# Editing a minibinder against a DUF397 protein

The starting design is a 75-residue, three-helix minibinder set against a DUF397 domain-containing protein from Actinomycetes. All structures and binding effects described here are computed predictions, not laboratory measurements.

Target sequence: MPRKSRKPRRLVADGRTYLWTLRHHHRAGASGRSEDCRETLTLYPQADGSGGPLRIVFAEAPGRYVPGGAPFGSGDVGFVRGGSLNLHEPGAVRALLDEALAGGRWPDDRRATEIDGWTLLEAASARHS

Starting binder: QYNLDQFGLTPAELAEGEKILRHVQAVETEETRENMAFILDRIERKVRKSGKLSRKRKRNLRRLIRFLRRVLRQQ

Co-folded model of the target and the binder:
């Protein structure tokens, strides 16, 4: 079953307001196992004339931890060898946003943008620490 | 080489415990040890504060987390 949607939260960065959500998704496996776990952070720009939302996706892979859900929690993503973030923390979300903007990864002339979150994680972890 | 059956885990708990153990065993540096320790600390807090878990489930999961911390220190 999909997880219940949460109301978007606000983030103010450099005089701009964003709304953001965090969603966990997985495929149900045998004996209650969660497979192909991913965490998706979505940021919605609020200014007139802004482009579409930014999706930052952390899909589990070898050496890339994504939690399977309760009881072990959600949002805690990390390279085994290169940093970690708790995606429920506004500071972690801000760090990921700052990395995406600094890299030109979220152009304002597109309808929607999706980024592989692992490409941002190490630099974002350094900002957030 | 490690056996998690001793902790009385449900199948879902066992599967996640085995996932975490694989990541713990892959730690090779102090930086990665610190990262994994932060993840374990956050998981333990979520287990402790859970309103959905019985006292028995919490006890078993805390025993697992303590064990995983021990393995982590030896990496």
């Amino acid at each position: 079953m999909p997880r219940k949607s949460r109301k978007p939260r606000r983030l103010v960065a450099d005089g701009r307001t964003y709304l953001w959500t965090l969603r966990h998704h997985h495929r149900a496996g045998a004996s209650g196992r969660s497979e192909d776990c991913r965490e998706t952070l979505t940021l919605y720009p609020q200014a007139d004339g802004s482009g579409g939302p930014l999706r930052i996706v952390f899909a589990e892979a070898p050496g890339r931890y994504v939690p399977g859900g309760a009881p072990f929690g959600s949002g805690d993503v990390g390279f085994v060898r290169g940093g970690s973030l708790n995606l429920h923390e506004p500071g972690a979300v801000r760090a990921l946003l700052d990395e995406a903007l600094a890299g030109g990864r979220w152009p304002d002339d597109r309808r929607a943008t999706e980024i592989d979150g692992w490409t941002l994680l190490e630099a974002a972890s350094a900002r957030h620490s | 080489q490690y056996n998690l059956d001793q902790f009385g885990l449900t199948p879902a708990e066992l599967a996640e415990g085995e996932k975490i153990l694989r990541h713990v065993q892959a730690v090779e540096t102090e930086e990665t040890r610190e990262n994994m320790a932060f993840i374990l600390d956050r998981i333990e807090r979520k287990v402790r504060k859970s309103g959905k878990l019985s006292r028995k489930r919490k006890r078993n999961l805390r025993r697992l987390i303590r064990f995983l911390r021990r393995v982590l220190r030896q990496q």

The binder's first helix lies along target residues Gly63 to Phe72. Its second helix reaches the target's Phe72, Asp76 and the loop from Val80 to Asn86, while its third touches Pro71 and Phe72. Each mutant is built on and compared with the working design, meaning the best so far.

## The salt bridges to target Asp76 and Glu60

K46M replaces a lysine paired with target Asp76. The mutant is predicted to be affinity-neutral and is set aside. Methionine rests against target Gly73 instead, so the salt bridge seems replaceable.

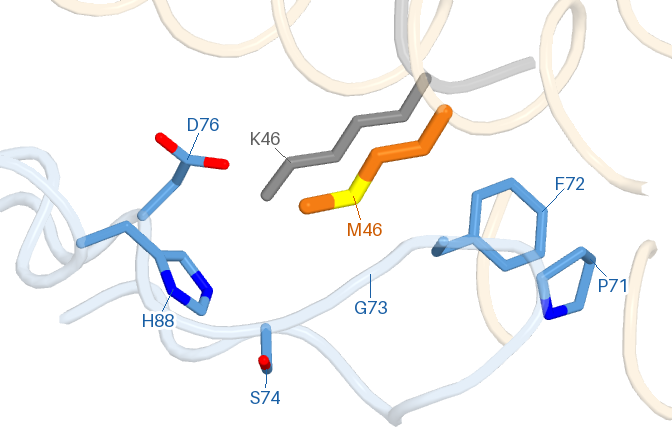
K46M near target Gly73 and Asp76, with the old side chain gray, the new one orange and target residues blue. Only one of the repeated predictions is pictured each time, with dashes for its possible hydrogen bonds; a bond that most other predictions lack is treated as absent in the text.

K19R alters a lysine that pairs with target Glu60, lies against Tyr65 and hydrogen-bonds to the Val66 backbone. The result is likely a poorer binder than the working design. Arginine keeps the polar contacts, and binder Glu18 gains a salt bridge to target Arg33, but the Tyr65 packing disappears. Lysine's fit may matter alongside its charge, and it stays.

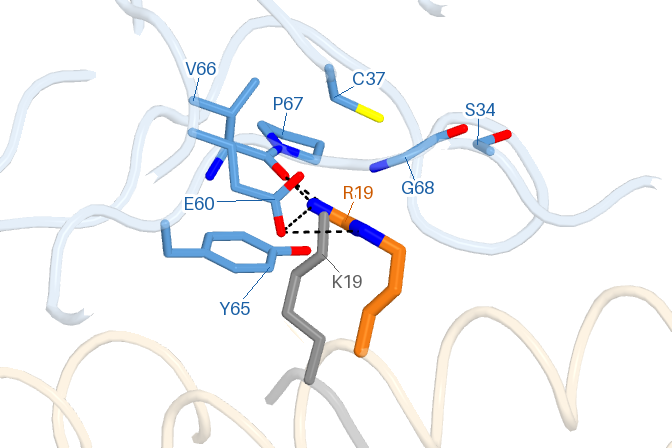
K19R beside target Glu60, Tyr65 and Val66.

## Helix 1 and the target loop around Phe72

E13I changes a glutamate resting on target Pro71. With it in place, the target is predicted to be engaged about as well as before. Isoleucine also reaches target Phe72, to no apparent benefit, and is not kept.

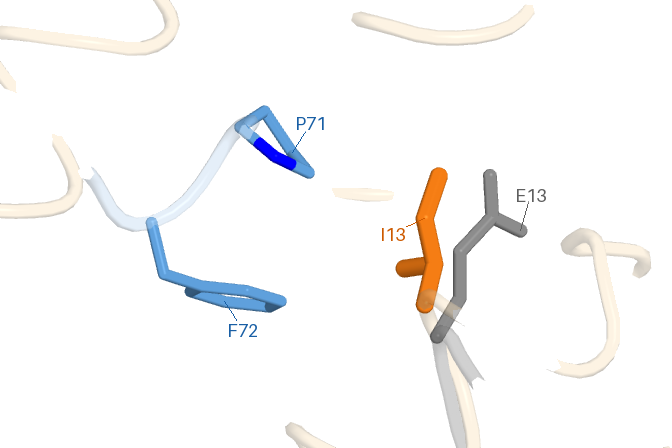
E13I beside target Pro71 and Phe72.

E16V replaces a glutamate that hydrogen-bonds to target Tyr65 and the Gly68 backbone and touches Phe72. Predicted binding drops. The mutant cannot be placed reliably, but valine's inability to form those bonds is a plausible cause. Glutamate stays.

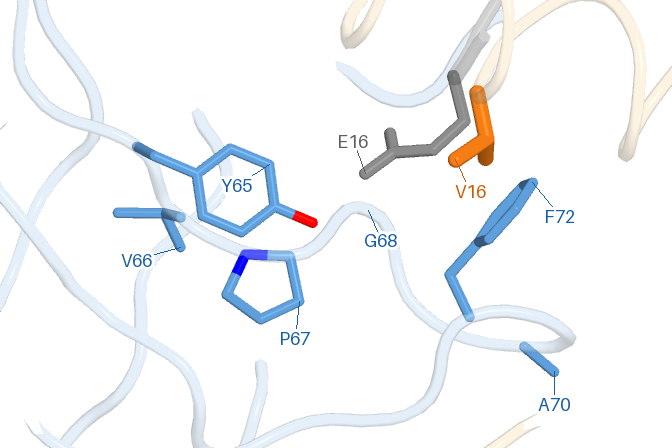
E16V near target Tyr65, Gly68 and Phe72.

## Helix 2 and target residues Asp76 to Asn86

I39A trims an isoleucine lying against target Tyr65 and Ser84. Following this edit, the binder is predicted to bind more strongly, and the mutant becomes the working design. The alanine now meets target Phe79, as do binder Met36 and Ile43. A small side chain probably leaves room for that ring to settle against the helix.

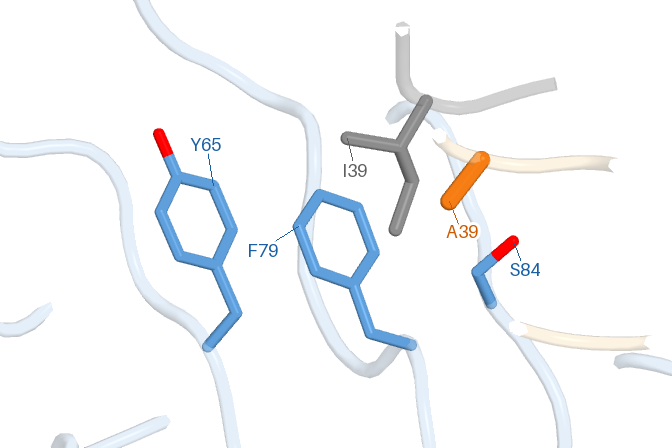
I39A among target Tyr65, Phe79 and Ser84.

Q6K+R42K changes a loop glutamine with no lasting target contact and an arginine bonded to target Asp76 and Ser84. The pair is predicted to be affinity-enhancing, and both edits carry forward. Binder Lys6 finds no stable partner, and Lys42 only grazes target residues 84 to 86. Helix 1 contacts also shift, but nothing clearly explains the gain, and neither edit can be credited alone.

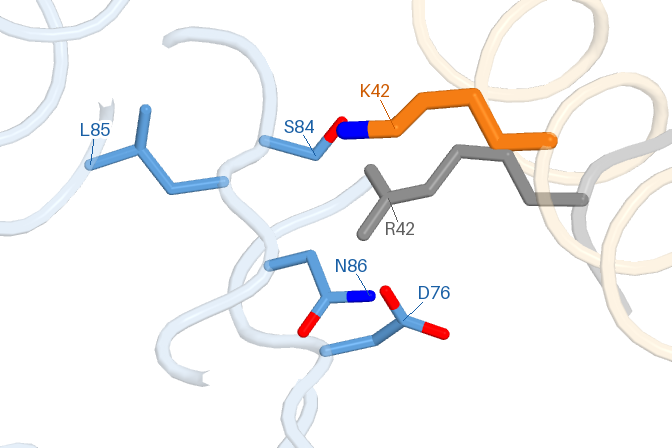
R42K near target Asp76, Ser84 and Asn86.

## The target's aromatic residues Tyr65, Phe72 and Phe79

K19W replaces the lysine contacting target Glu60, Tyr65 and Val66. This is likely a far poorer binder, and it is discarded. No dependable placement emerges; tryptophan cannot form the salt bridge and may be too bulky here.

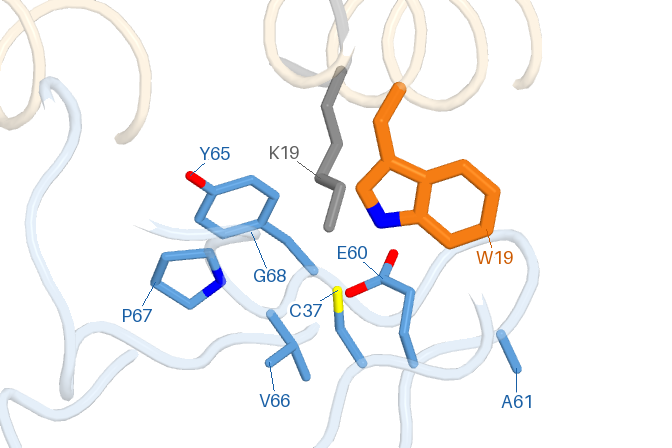
K19W near target Glu60, Tyr65 and Val66.

I43L reshapes an isoleucine touching target Phe79. With leucine in place, modelled engagement improves, and the edit joins the working design. Leucine contacts both Phe72 and Phe79 of the target, while binder His23 gains target Val80. Branching farther from the backbone may help leucine reach both rings.

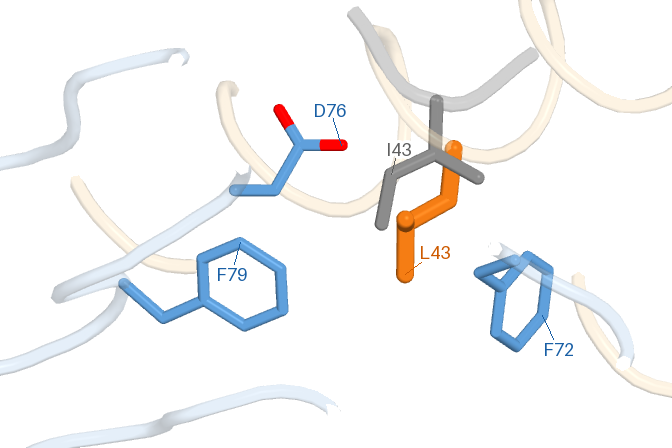
I43L with target Phe72, Asp76 and Phe79.

## Polar contacts along helices 1 and 2

A15E+K42Y replaces an alanine against target Arg33 and a lysine that, in the current working design, pairs with target Asp76. Computed binding falls sharply, so neither edit is kept. The glutamate still touches target Arg33 and bonds to the Ser34 backbone; the tyrosine hydrogen-bonds to target Asp76 and meets Phe79. Binder His23, however, loses much of its packing, suggesting a disturbance that either edit could cause.

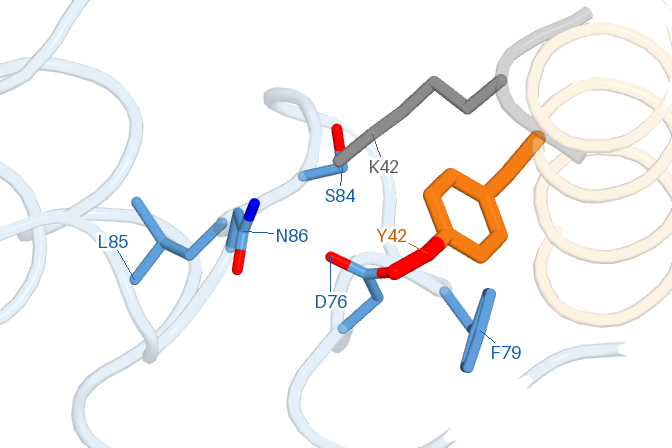
K42Y near target Asp76 and Phe79.

N35Y changes an asparagine that hydrogen-bonds to the target's Val80 backbone and nestles against Val80 and Gly83. The mutant is expected to bind much more weakly and is dropped. Tyrosine retains only the Val80 packing, and binder Met36 loses its hold on target Phe79. A compact polar side chain probably helps seat this loop.

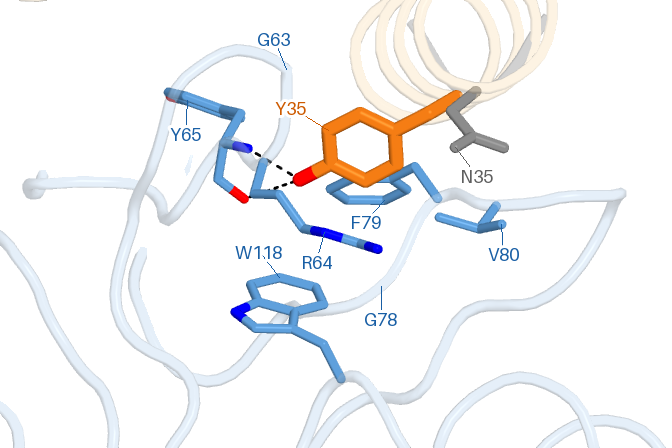
N35Y near target Phe79 and Val80, with the old binder laid onto the new pose.

K42A removes the lysine paired with target Asp76. The prediction classes it as affinity-neutral, so lysine remains. Alanine makes no persistent target contact, which suggests that this salt bridge contributes little.

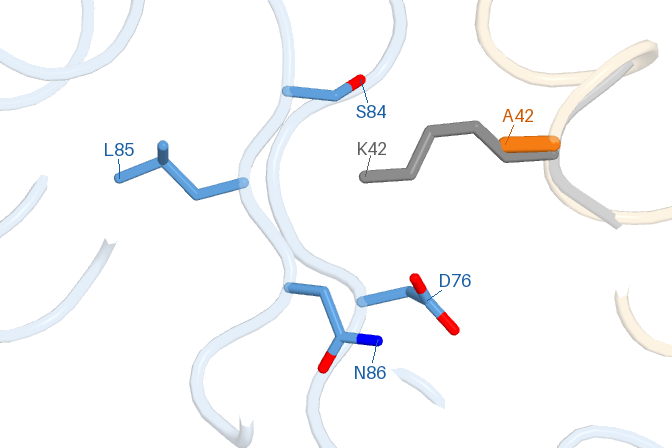
K42A near target Asp76 and Ser84.

A12Y+E16L changes an alanine skimming target Ala70 and Pro71, plus the glutamate bonded to target Tyr65 and Gly68. Together they likely make a far poorer binder and are not adopted. The mutant's position is uncertain. Losing glutamate's hydrogen bonds would fit the E16V result, though the tyrosine may contribute.

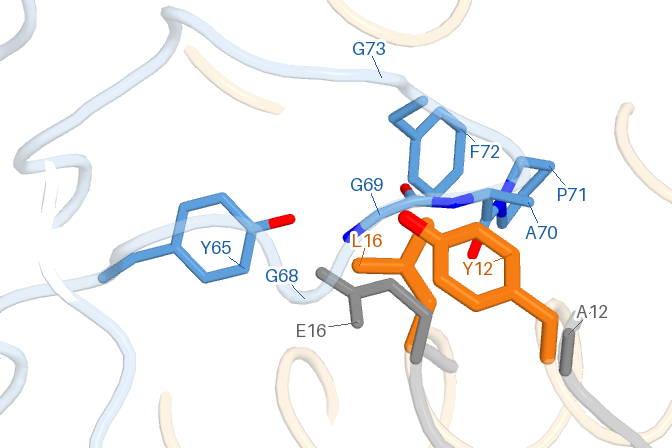
A12Y+E16L near target Tyr65, Gly68 and Pro71, with the mutant laid onto the earlier design's pose.

## The surface around target Asp76 and Phe79

K42F puts phenylalanine in place of the lysine facing target Asp76. Predicted engagement is much worse, and the edit is rejected. The ring lies against target Asp76 and Phe79, while helix 1 contacts rearrange. Since alanine is tolerated, aromatic bulk is a likelier cause than lost charge, consistent with the tyrosine mutant at this position.

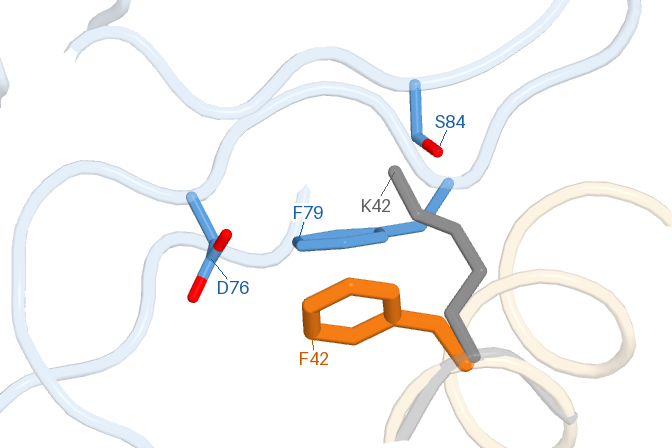
K42F near target Asp76 and Phe79, with the old binder laid onto the new pose.

A39M enlarges the alanine touching target Phe79. Modelled binding drops steeply, so alanine stays. Methionine reaches target Tyr65, Gly78 and Phe79, but binder Leu43 loses its packing with Phe79, and binder Met36 its backbone bond to it. The longer side chain appears to occupy space the ring needs.

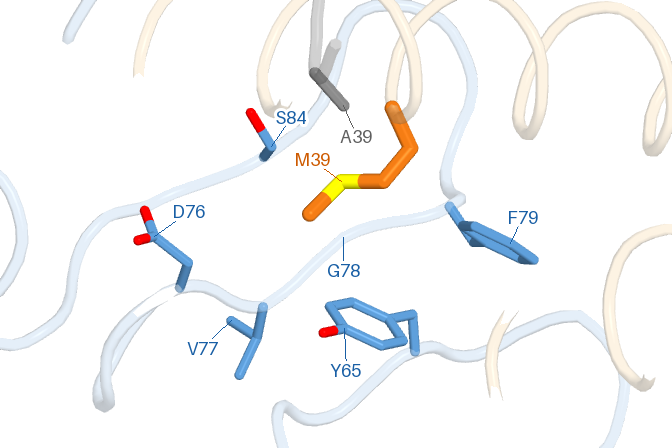
A39M among target Tyr65, Gly78 and Phe79.

## Target Arg33, Pro71 and the face of helix 2

A15Q lengthens the alanine beside target Arg33. Afterward, the binder is expected to bind about as strongly as before, and the edit is left out. Glutamine makes the same contact, suggesting there is room here but little to gain from it.

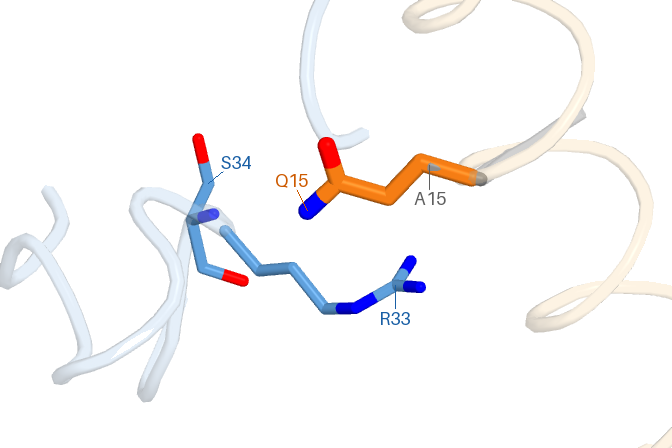
A15Q beside target Arg33 and Ser34.

E13F+M36I replaces the glutamate on target Pro71 and the methionine that holds target Phe79 through packing and a backbone hydrogen bond. The pair is predicted to be strongly affinity-reducing and is discarded. Phenylalanine touches target Ala70 and Pro71, whereas isoleucine leaves Phe79 and merely brushes Gly63. Binder Asn35 also loses its bond to target Val80. An unseated Phe79 loop could explain the loss, although neither edit is tested alone.

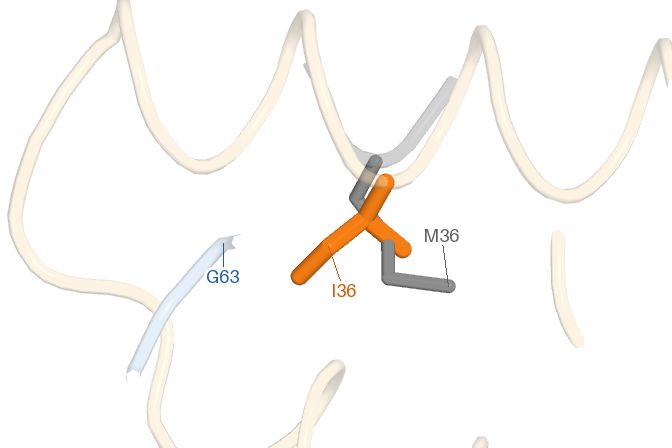
M36I near target Gly63, with the old binder laid onto the new pose.

A39Q+K42V changes the alanine on target Phe79 and the lysine paired with target Asp76. This is likely a much poorer binder, and neither edit is retained. Both new residues make only glancing contact, and binder Met36 and Leu43 lose the same Phe79 interactions as with A39M. That echo points to crowding at position 39, without excluding an effect of valine.

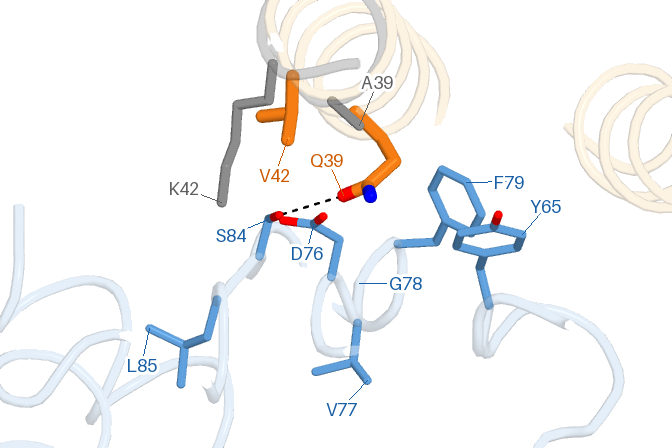
A39Q+K42V near target Tyr65, Asp76, Phe79 and Ser84.

## The whole interface

The best design carries Q6K+I39A+R42K+I43L. It is predicted to bind far better than the starting design, and its interface is modelled with confidence.

Final binder: QYNLDKFGLTPAELAEGEKILRHVQAVETEETRENMAFALDKLERKVRKSGKLSRKRKRNLRRLIRFLRRVLRQQ

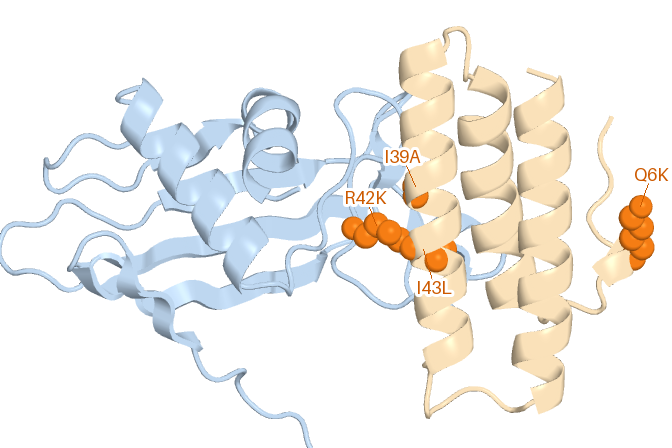
The final complex, with the target pale blue, the binder pale orange and side chains that differ from the start as orange spheres.

The predictions favor a binder that accommodates target Phe79 along helix 2: a small alanine at 39, flanked by Met36 and by Leu43, which also reaches target Phe72. They favor keeping binder Asn35 for its hydrogen bond to the target's Val80 backbone. On helix 1, they favor Glu16, bonding to target Tyr65 and Gly68, and Lys19, combining a salt bridge to target Glu60 with packing against Tyr65.

Binder positions 13, 15, 42 and 46 each tolerate a substitution, and neither salt bridge to target Asp76 looks individually essential. The changes to avoid, by these predictions, are larger residues at 39, aromatic rings at 19, 35 or 42, arginine at 19, and hydrophobic replacements for Glu16. A new local contact seems worth little when it displaces the contacts around it.